The starting design is a 75-residue minibinder that rests its first helix against its target and pairs its first strand with a target strand. That target is the receptor-like protein kinase At3g47110 from Malvaceae, possibly just one domain of it.

Target sequence: MTLRNLTTDQSTLLEFKDQILDSHNVFASNWSITSSVCHWVGISCSARHGRVSVLDLSHMGLEGTIAPHLGNLSFLVSLNLSGNNFHGYLPKELAKLRRLKLLDQSYNAFDGDIPLWFGALHKIKYLILSNNNFTGTIPLTLANMSNLETLDLGAQFGSRKNSIRDR

Starting design: MSEEEEKEEKMEKAAASLIEKGIKIVQEQGFSFVYRKKPDNVTVTLKRKKGDEEETIILVYDKEKDETSTFSIKQ

Predicted structure:
Amino acid sequence: MTLRNLTTDQSTLLEFKDQILDSHNVFASNWSITSSVCHWVGISCSARHGRVSVLDLSHMGLEGTIAPHLGNLSFLVSLNLSGNNFHGYLPKELAKLRRLKLLDQSYNAFDGDIPLWFGALHKIKYLILSNNNFTGTIPLTLANMSNLETLDLGAQFGSRKNSIRDR
Amino acid sequence: MSEEEEKEEKMEKAAASLIEKGIKIVQEQGFSFVYRKKPDNVTVTLKRKKGDEEETIILVYDKEKDETSTFSIKQ
Repeated sequence: MTLRNLTTDQSTLLEFKDQILDSHNVFASNWSITSSVCHWVGISCSARHGRVSVLDLSHMGLEGTIAPHLGNLSFLVSLNLSGNNFHGYLPKELAKLRRLKLLDQSYNAFDGDIPLWFGALHKIKYLILSNNNFTGTIPLTLANMSNLETLDLGAQFGSRKNSIRDR
Repeated sequence: MSEEEEKEEKMEKAAASLIEKGIKIVQEQGFSFVYRKKPDNVTVTLKRKKGDEEETIILVYDKEKDETSTFSIKQ
């Protein structure tokens, strides 16, 4: 039986950290097993569940990829990694974040197709992916996300000719 | 069902319709896509560049009027 507590969140976040180059040392040394994960830089916990509910490392000059393990933060409500140099694909395991209301990955270097699995994020209100390198079509299934308040797919920089290019 | 609940249901259906319509328009190269839902309306804003011109298409649903409008702006 897996642990369903803050220890699972801690090990998840350490796996996430291992995929990141923090050249300016703005968060990584703070994320120590000797301190409460709820007091880590960029982390907030819900009062109701005592679990990680916010991960915000926006505008920190970070580089790397998003570890699939991040999908194990089952109480996450807000994920904001905007304004960094993250690259690669958004891992499909993020579809497991059933409580997620805000996903802001804008101003990074993410690529690949706009994920079909966004439709599994039934609580999402803010989905912000502007200023990345996403390509391909916008999935029609996004129209079924009834809680959306903002969907921002502006400005993609992969091939300027083909920034959203399935014609 | 209250009157406000009926208006919210209509607005949710309109939002889905505007997103679908906007996605179909985006099939053109270079189009950006921004959807926003506000208390009284929803919008889909599409932008593209065509040579030196920028084209903006705005799809708007007005909740109180139960009306959809389309605006096109070239610069």

On the binder's helix, I19 meets target A143, I23 meets I138 and L140, and V26 meets I138. On its strand, F33, Y35 and K37 form backbone hydrogen bonds with target L153, L151 and E149, respectively. Every structure and binding verdict here comes from computation, not experiment. Substitutions always refer to the binder, and each variant is built on and compared with the current lead, initially this design.

Problem: What happens with Q27G in the helix and Y35D and K37E in the strand?

Solution: Predicted binding is much weaker, and no reliable pose emerges. Y35 had lain along target L148 through L151, and K37 against E149. Losing the ring and placing acids near an acidic target residue are plausible causes, as is glycine's tendency to loosen helices.

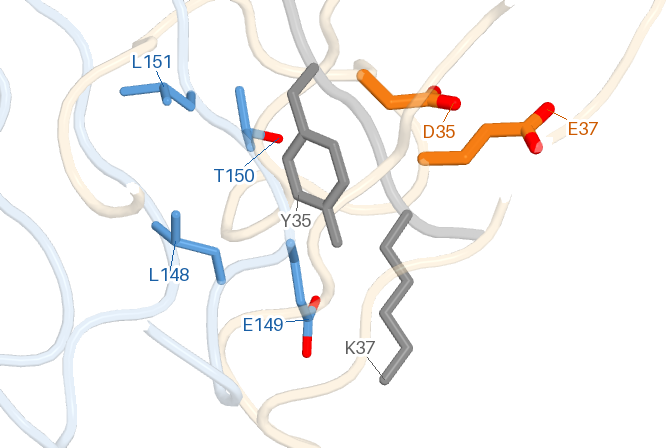
Y35D and K37E, laid onto the earlier pose near target L148 to L151, with old side chains gray, new ones orange and target residues blue. Here and below, any dashes link polar atoms that lie close in one sampled model; the description keeps to bonds found in a majority of the models.

Problem: How does the binder fare with V26N and Q29M at the helix end and G30S in the following loop?

Solution: It scores far below the lead and cannot be placed with confidence. Of the replaced residues, only V26 had a steady contact, with target I138. Polar asparagine may suit that spot poorly, or the turn may need different geometry.

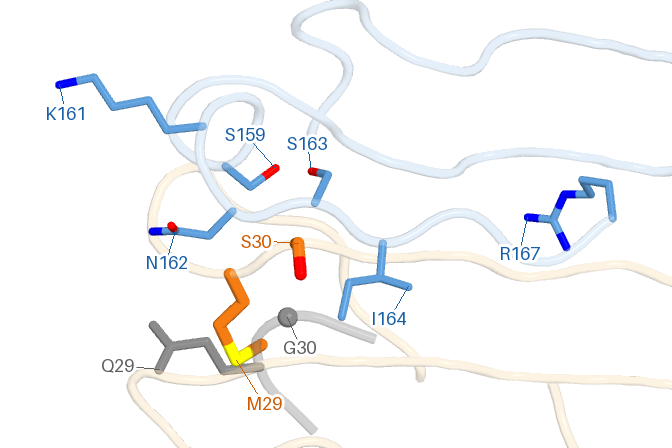
G30S and Q29M with target S159, K161, N162 and R167.

Problem: Do E12D and Q27M in the helix, with F33W in the strand, help?

Solution: The set is computed to be unfavorable. W33 keeps the phenylalanine's contacts with target I138, L151 and L153, M27 still only grazes T137, and D12 loses a faint touch on S146. Such small differences do not explain the decline.

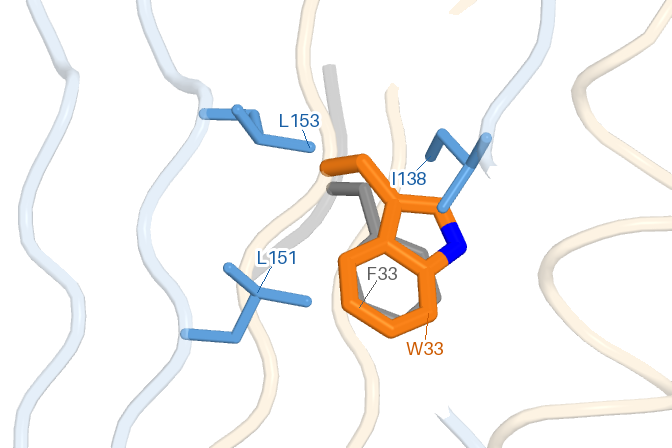
F33W with target I138, L151 and L153.

Problem: What follows from I23M in the helix plus F33L and Y35M in the strand?

Solution: Predicted binding weakens sharply. M23 keeps its target neighbors, but L33 packs only against L151, giving up I138 and L153. M35 still lies along the target strand, without the tyrosine's hydrogen bond to the L148 backbone. The pairing survives, which suggests that the aromatic rings supply coverage these replacements cannot.

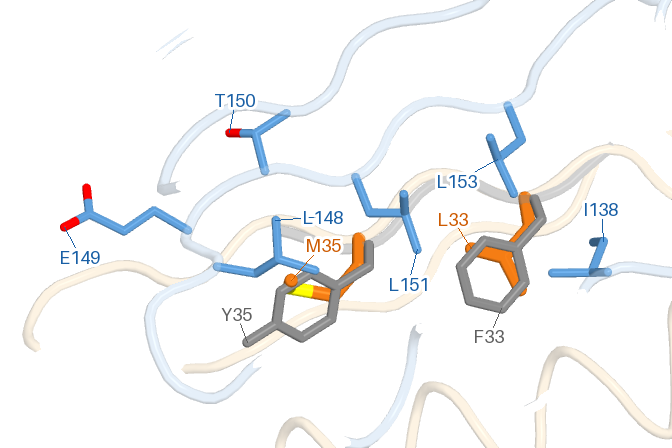
Y35M and F33L with target I138, L148, L151 and L153.

Problem: What if Y35M comes with E28P in the helix and F31D in the loop?

Solution: This variant scores far below the lead, and its pose is uncertain. Neither E28 nor F31 had a steady target contact. Proline lacks the backbone NH needed for helical hydrogen bonding, so distortion may compound the loss of the ring at 35.

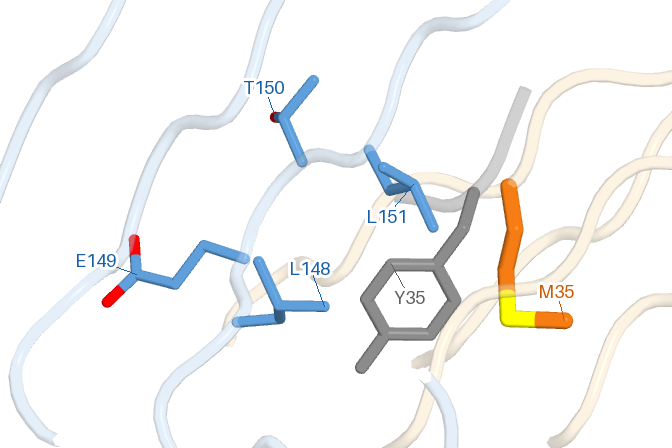
Y35M, laid onto the earlier pose, with target L148 to L151.

Problem: How do Q27L in the helix and S32G and R36N in the strand compare?

Solution: They are computed to be strongly unfavorable. L27 now packs against target T137 and N36 hydrogen-bonds to T150, while G32 loses slight contact with G154 and A155. The new contacts do not account for the drop, though glycine and asparagine may destabilize the strand.

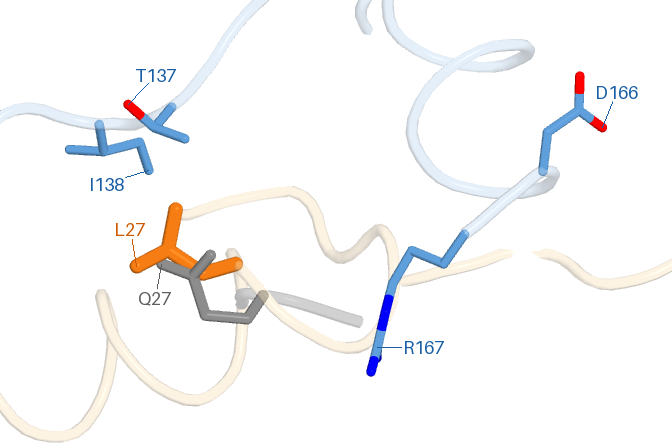
Q27L with target T137, I138, D166 and R167.

Problem: What comes of A16K in the helix, G30T in the loop and Y35F in the strand?

Solution: Predicted binding is much stronger, and all three substitutions carry forward. Where A16 only brushed target A143, the longer lysine packs against it and hydrogen-bonds to N144. F35 keeps the tyrosine's packing and strand pairing, so the hydroxyl appears dispensable. T30 makes no steady contact, but neighboring F31 gains backbone hydrogen bonds with target A155 and Q156. No single substitution can be given the credit.

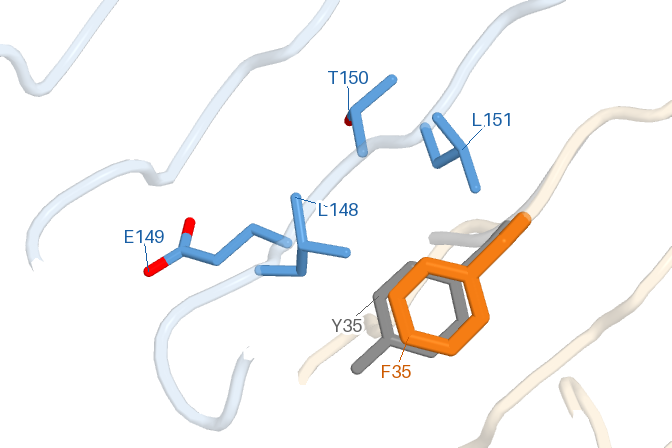
Y35F with target L148 to L151.

Problem: How does Q27N in the helix fare alongside S69T in the fourth strand?

Solution: The pair scores far below the new lead. Unlike Q27, N27 packs against target T137 and hydrogen-bonds to the I138 backbone, but binder F31 loses its bond to Q156. Position 69 stays clear of the target. The loop may be disturbed, though the contacts hardly explain so large a fall.

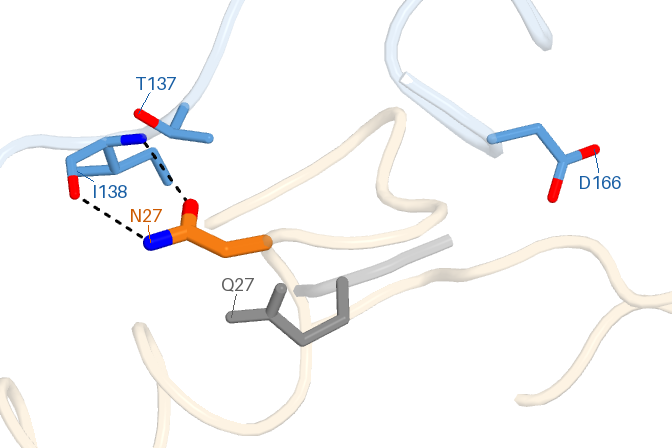
Q27N with target T137, I138 and D166.

Problem: What do the helix substitutions E20W and Q27M do?

Solution: Predicted binding becomes much weaker. W20 meets target L140 and A143, as the glutamate did, and position 27 remains unengaged. However, binder K16 loses both A143 and N144. The bulky ring, one helical turn away, may displace it.

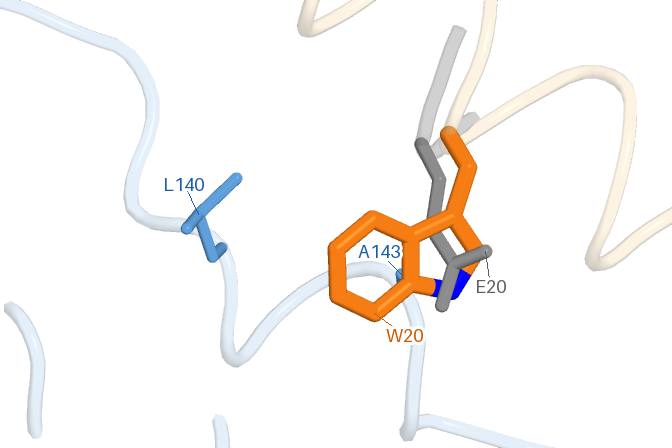
E20W with target L140 and A143.

Problem: What about two histidines, T30H in the loop and K37H in the strand?

Solution: They are computed to be highly unfavorable. H37 retains the backbone bond to target E149, and H30 just reaches Q156. The pose shifts, and binder R36 loses a salt bridge with D152. Removing a positive charge beside this acidic stretch may contribute.

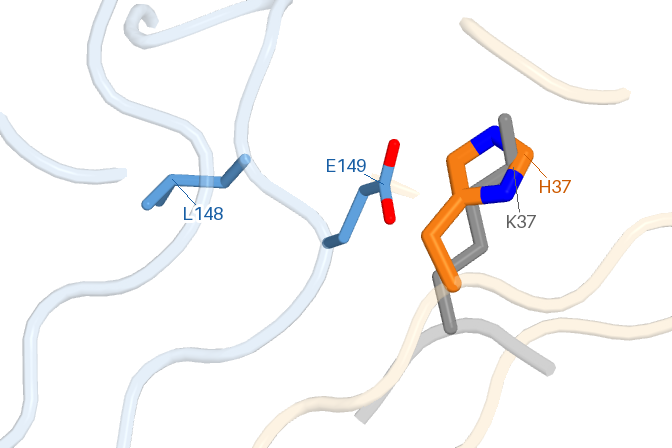
K37H with target L148 and E149.

Problem: What happens when V26A and Q27N change adjacent helix positions?

Solution: The variant scores above the current lead and replaces it. V26 had only grazed target I138. Now N27 packs against T137 and I138 and hydrogen-bonds to the I138 backbone and R160, while its own backbone bonds to N162. The backbones of binder A26 and F31 also engage R160, with F31 releasing A155 and Q156. Binder I23 gains P139, and K24 gains L140. Since Q27N fared poorly with S69T, its value seems to depend on context; the smaller alanine may leave room for this network.

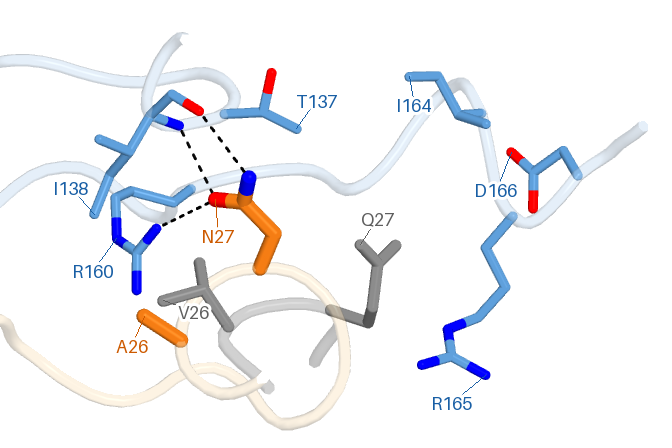
Q27N and V26A with target T137, I138 and R160.

Problem: How do K16L in the helix and S32M in the strand perform?

Solution: Predicted binding is weaker. L16 packs against target S146 instead of A143, and its side chain cannot hydrogen-bond to N144. M32 settles against G154, and binder F31 regains A155. Meanwhile E20 loses A143, A26 loses R160 and N27 loses T137, suggesting a looser hold by the helix.

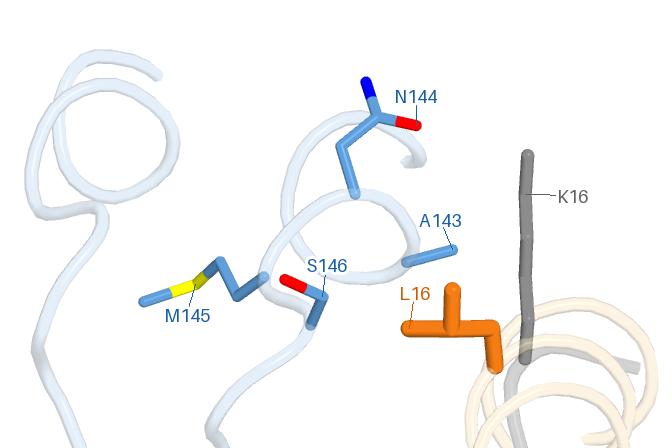
K16L with target A143 to S146.

Problem: Do the helix substitutions E12Q and E20L make a difference?

Solution: The variant scores about level with the lead, which stays. Q12 brushes target S146, and L20 adds L140 to the existing A143 contact. That hydrophobic gain may be offset as binder I23 loses P139 and both A26 and F31 lose their bonds to R160.

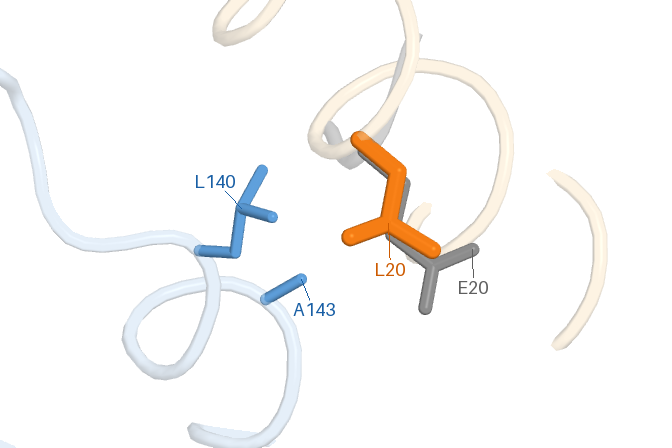
E20L with target L140 and A143.

Problem: And what if E12Q is paired with S72N in the fourth strand?

Solution: Predicted binding is essentially unchanged, and neither substitution is kept. Q12 again only skims target S146, while position 72 has no steady contact before or after. Both probably lie too far out for such mild changes to matter.

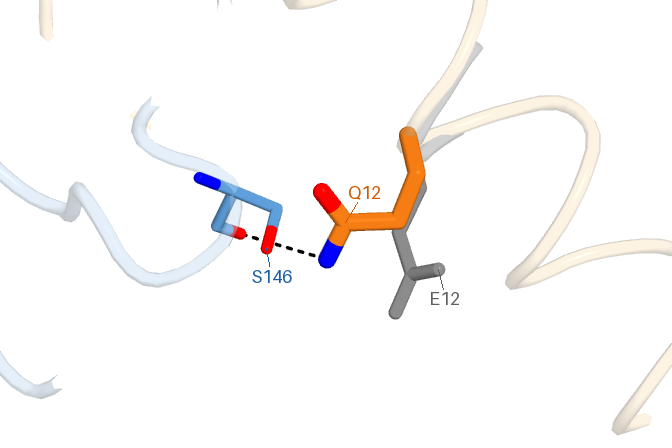
E12Q with target S146.

Problem: What results from K16E and I23E in the helix, with F31L in the loop?

Solution: The combination is computed to be very unfavorable, and the pose moves. I23 had covered target I138, P139 and L140, whereas E23 sits against T137 and I138 and bonds to the I138 backbone. E16 still bonds to N144 but trades A143 for L140. Binder positions 26 and 31 lose R160, and new contacts by E12 and I19 do not compensate. A charge on this hydrophobic patch is a likely liability.

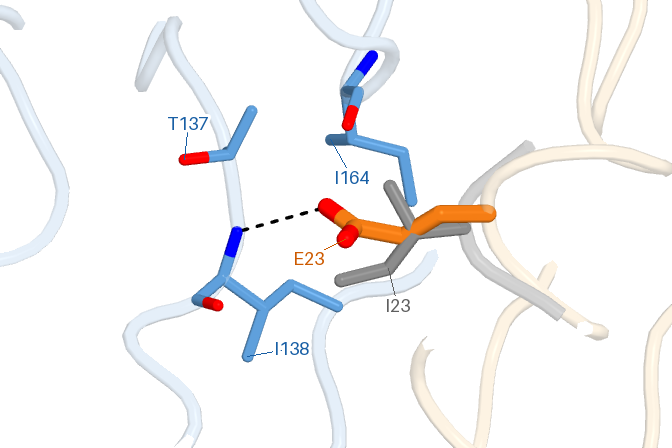
I23E with target T137, I138 and I164, the old binder laid onto the new pose.

Problem: How do E20D and E28D in the helix and S32T in the strand fare?

Solution: They score far below the lead. D28 gains a salt bridge with target R167 and T32 packs against G154, but the shorter D20 scarcely reaches A143. Binder I23 loses P139, and A26 and F31 lose R160. Aspartate favors helices less than glutamate does, which may unsettle this face.

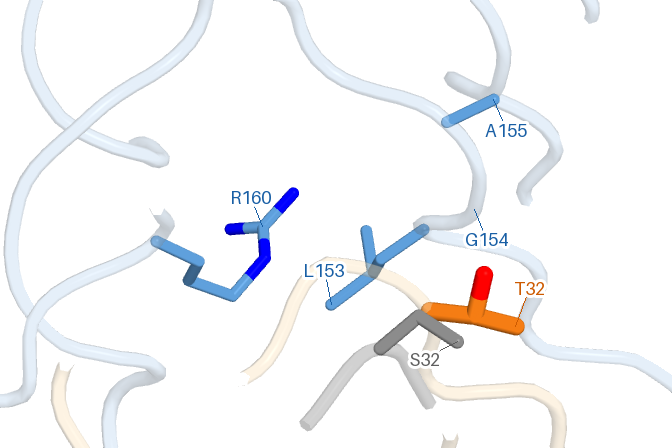
S32T with target L153, G154, A155 and R160.

The best design overall carries A16K, V26A, Q27N, G30T and Y35F. Its predicted binding is much stronger than that of the start, and its interface is modelled with confidence.

Final design: MSEEEEKEEKMEKAAKSLIEKGIKIANEQTFSFVFRKKPDNVTVTLKRKKGDEEETIILVYDKEKDETSTFSIKQ

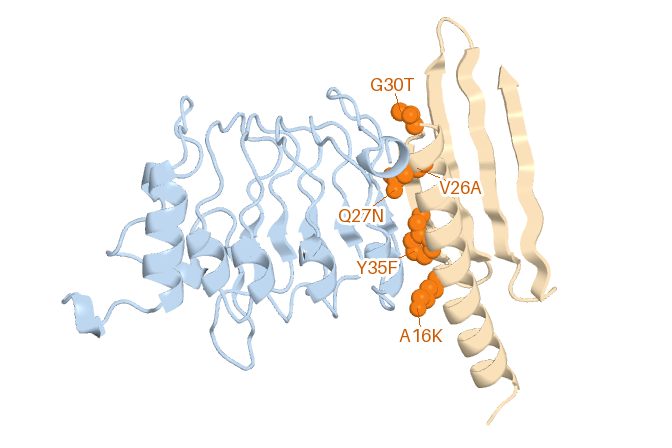
The final complex, target pale blue and binder pale orange, with side chains that differ from the start as orange spheres.

The predictions favor a binder that pairs with the target's strand through positions 33, 35 and 37. They favor phenylalanine at 33, over target I138, L151 and L153, and at 35, along L148 through L151, with lysine retained at 37 beside E149. On the helix, they favor hydrophobic I19 and I23 against A143 and the I138 to L140 patch, and a long polar side chain such as K16 reaching N144. Glutamate or leucine is tolerated at 20, and a small A26 together with N27 engages I138, R160 and N162.

Although the substitutions came in groups, the predictions argue against nonaromatic residues at 33 and 35, charge at 23, very bulky or short side chains at 20, and glycine or proline in the helix. New contacts that come at the cost of the N144 or R160 hydrogen bonds bring no predicted gain.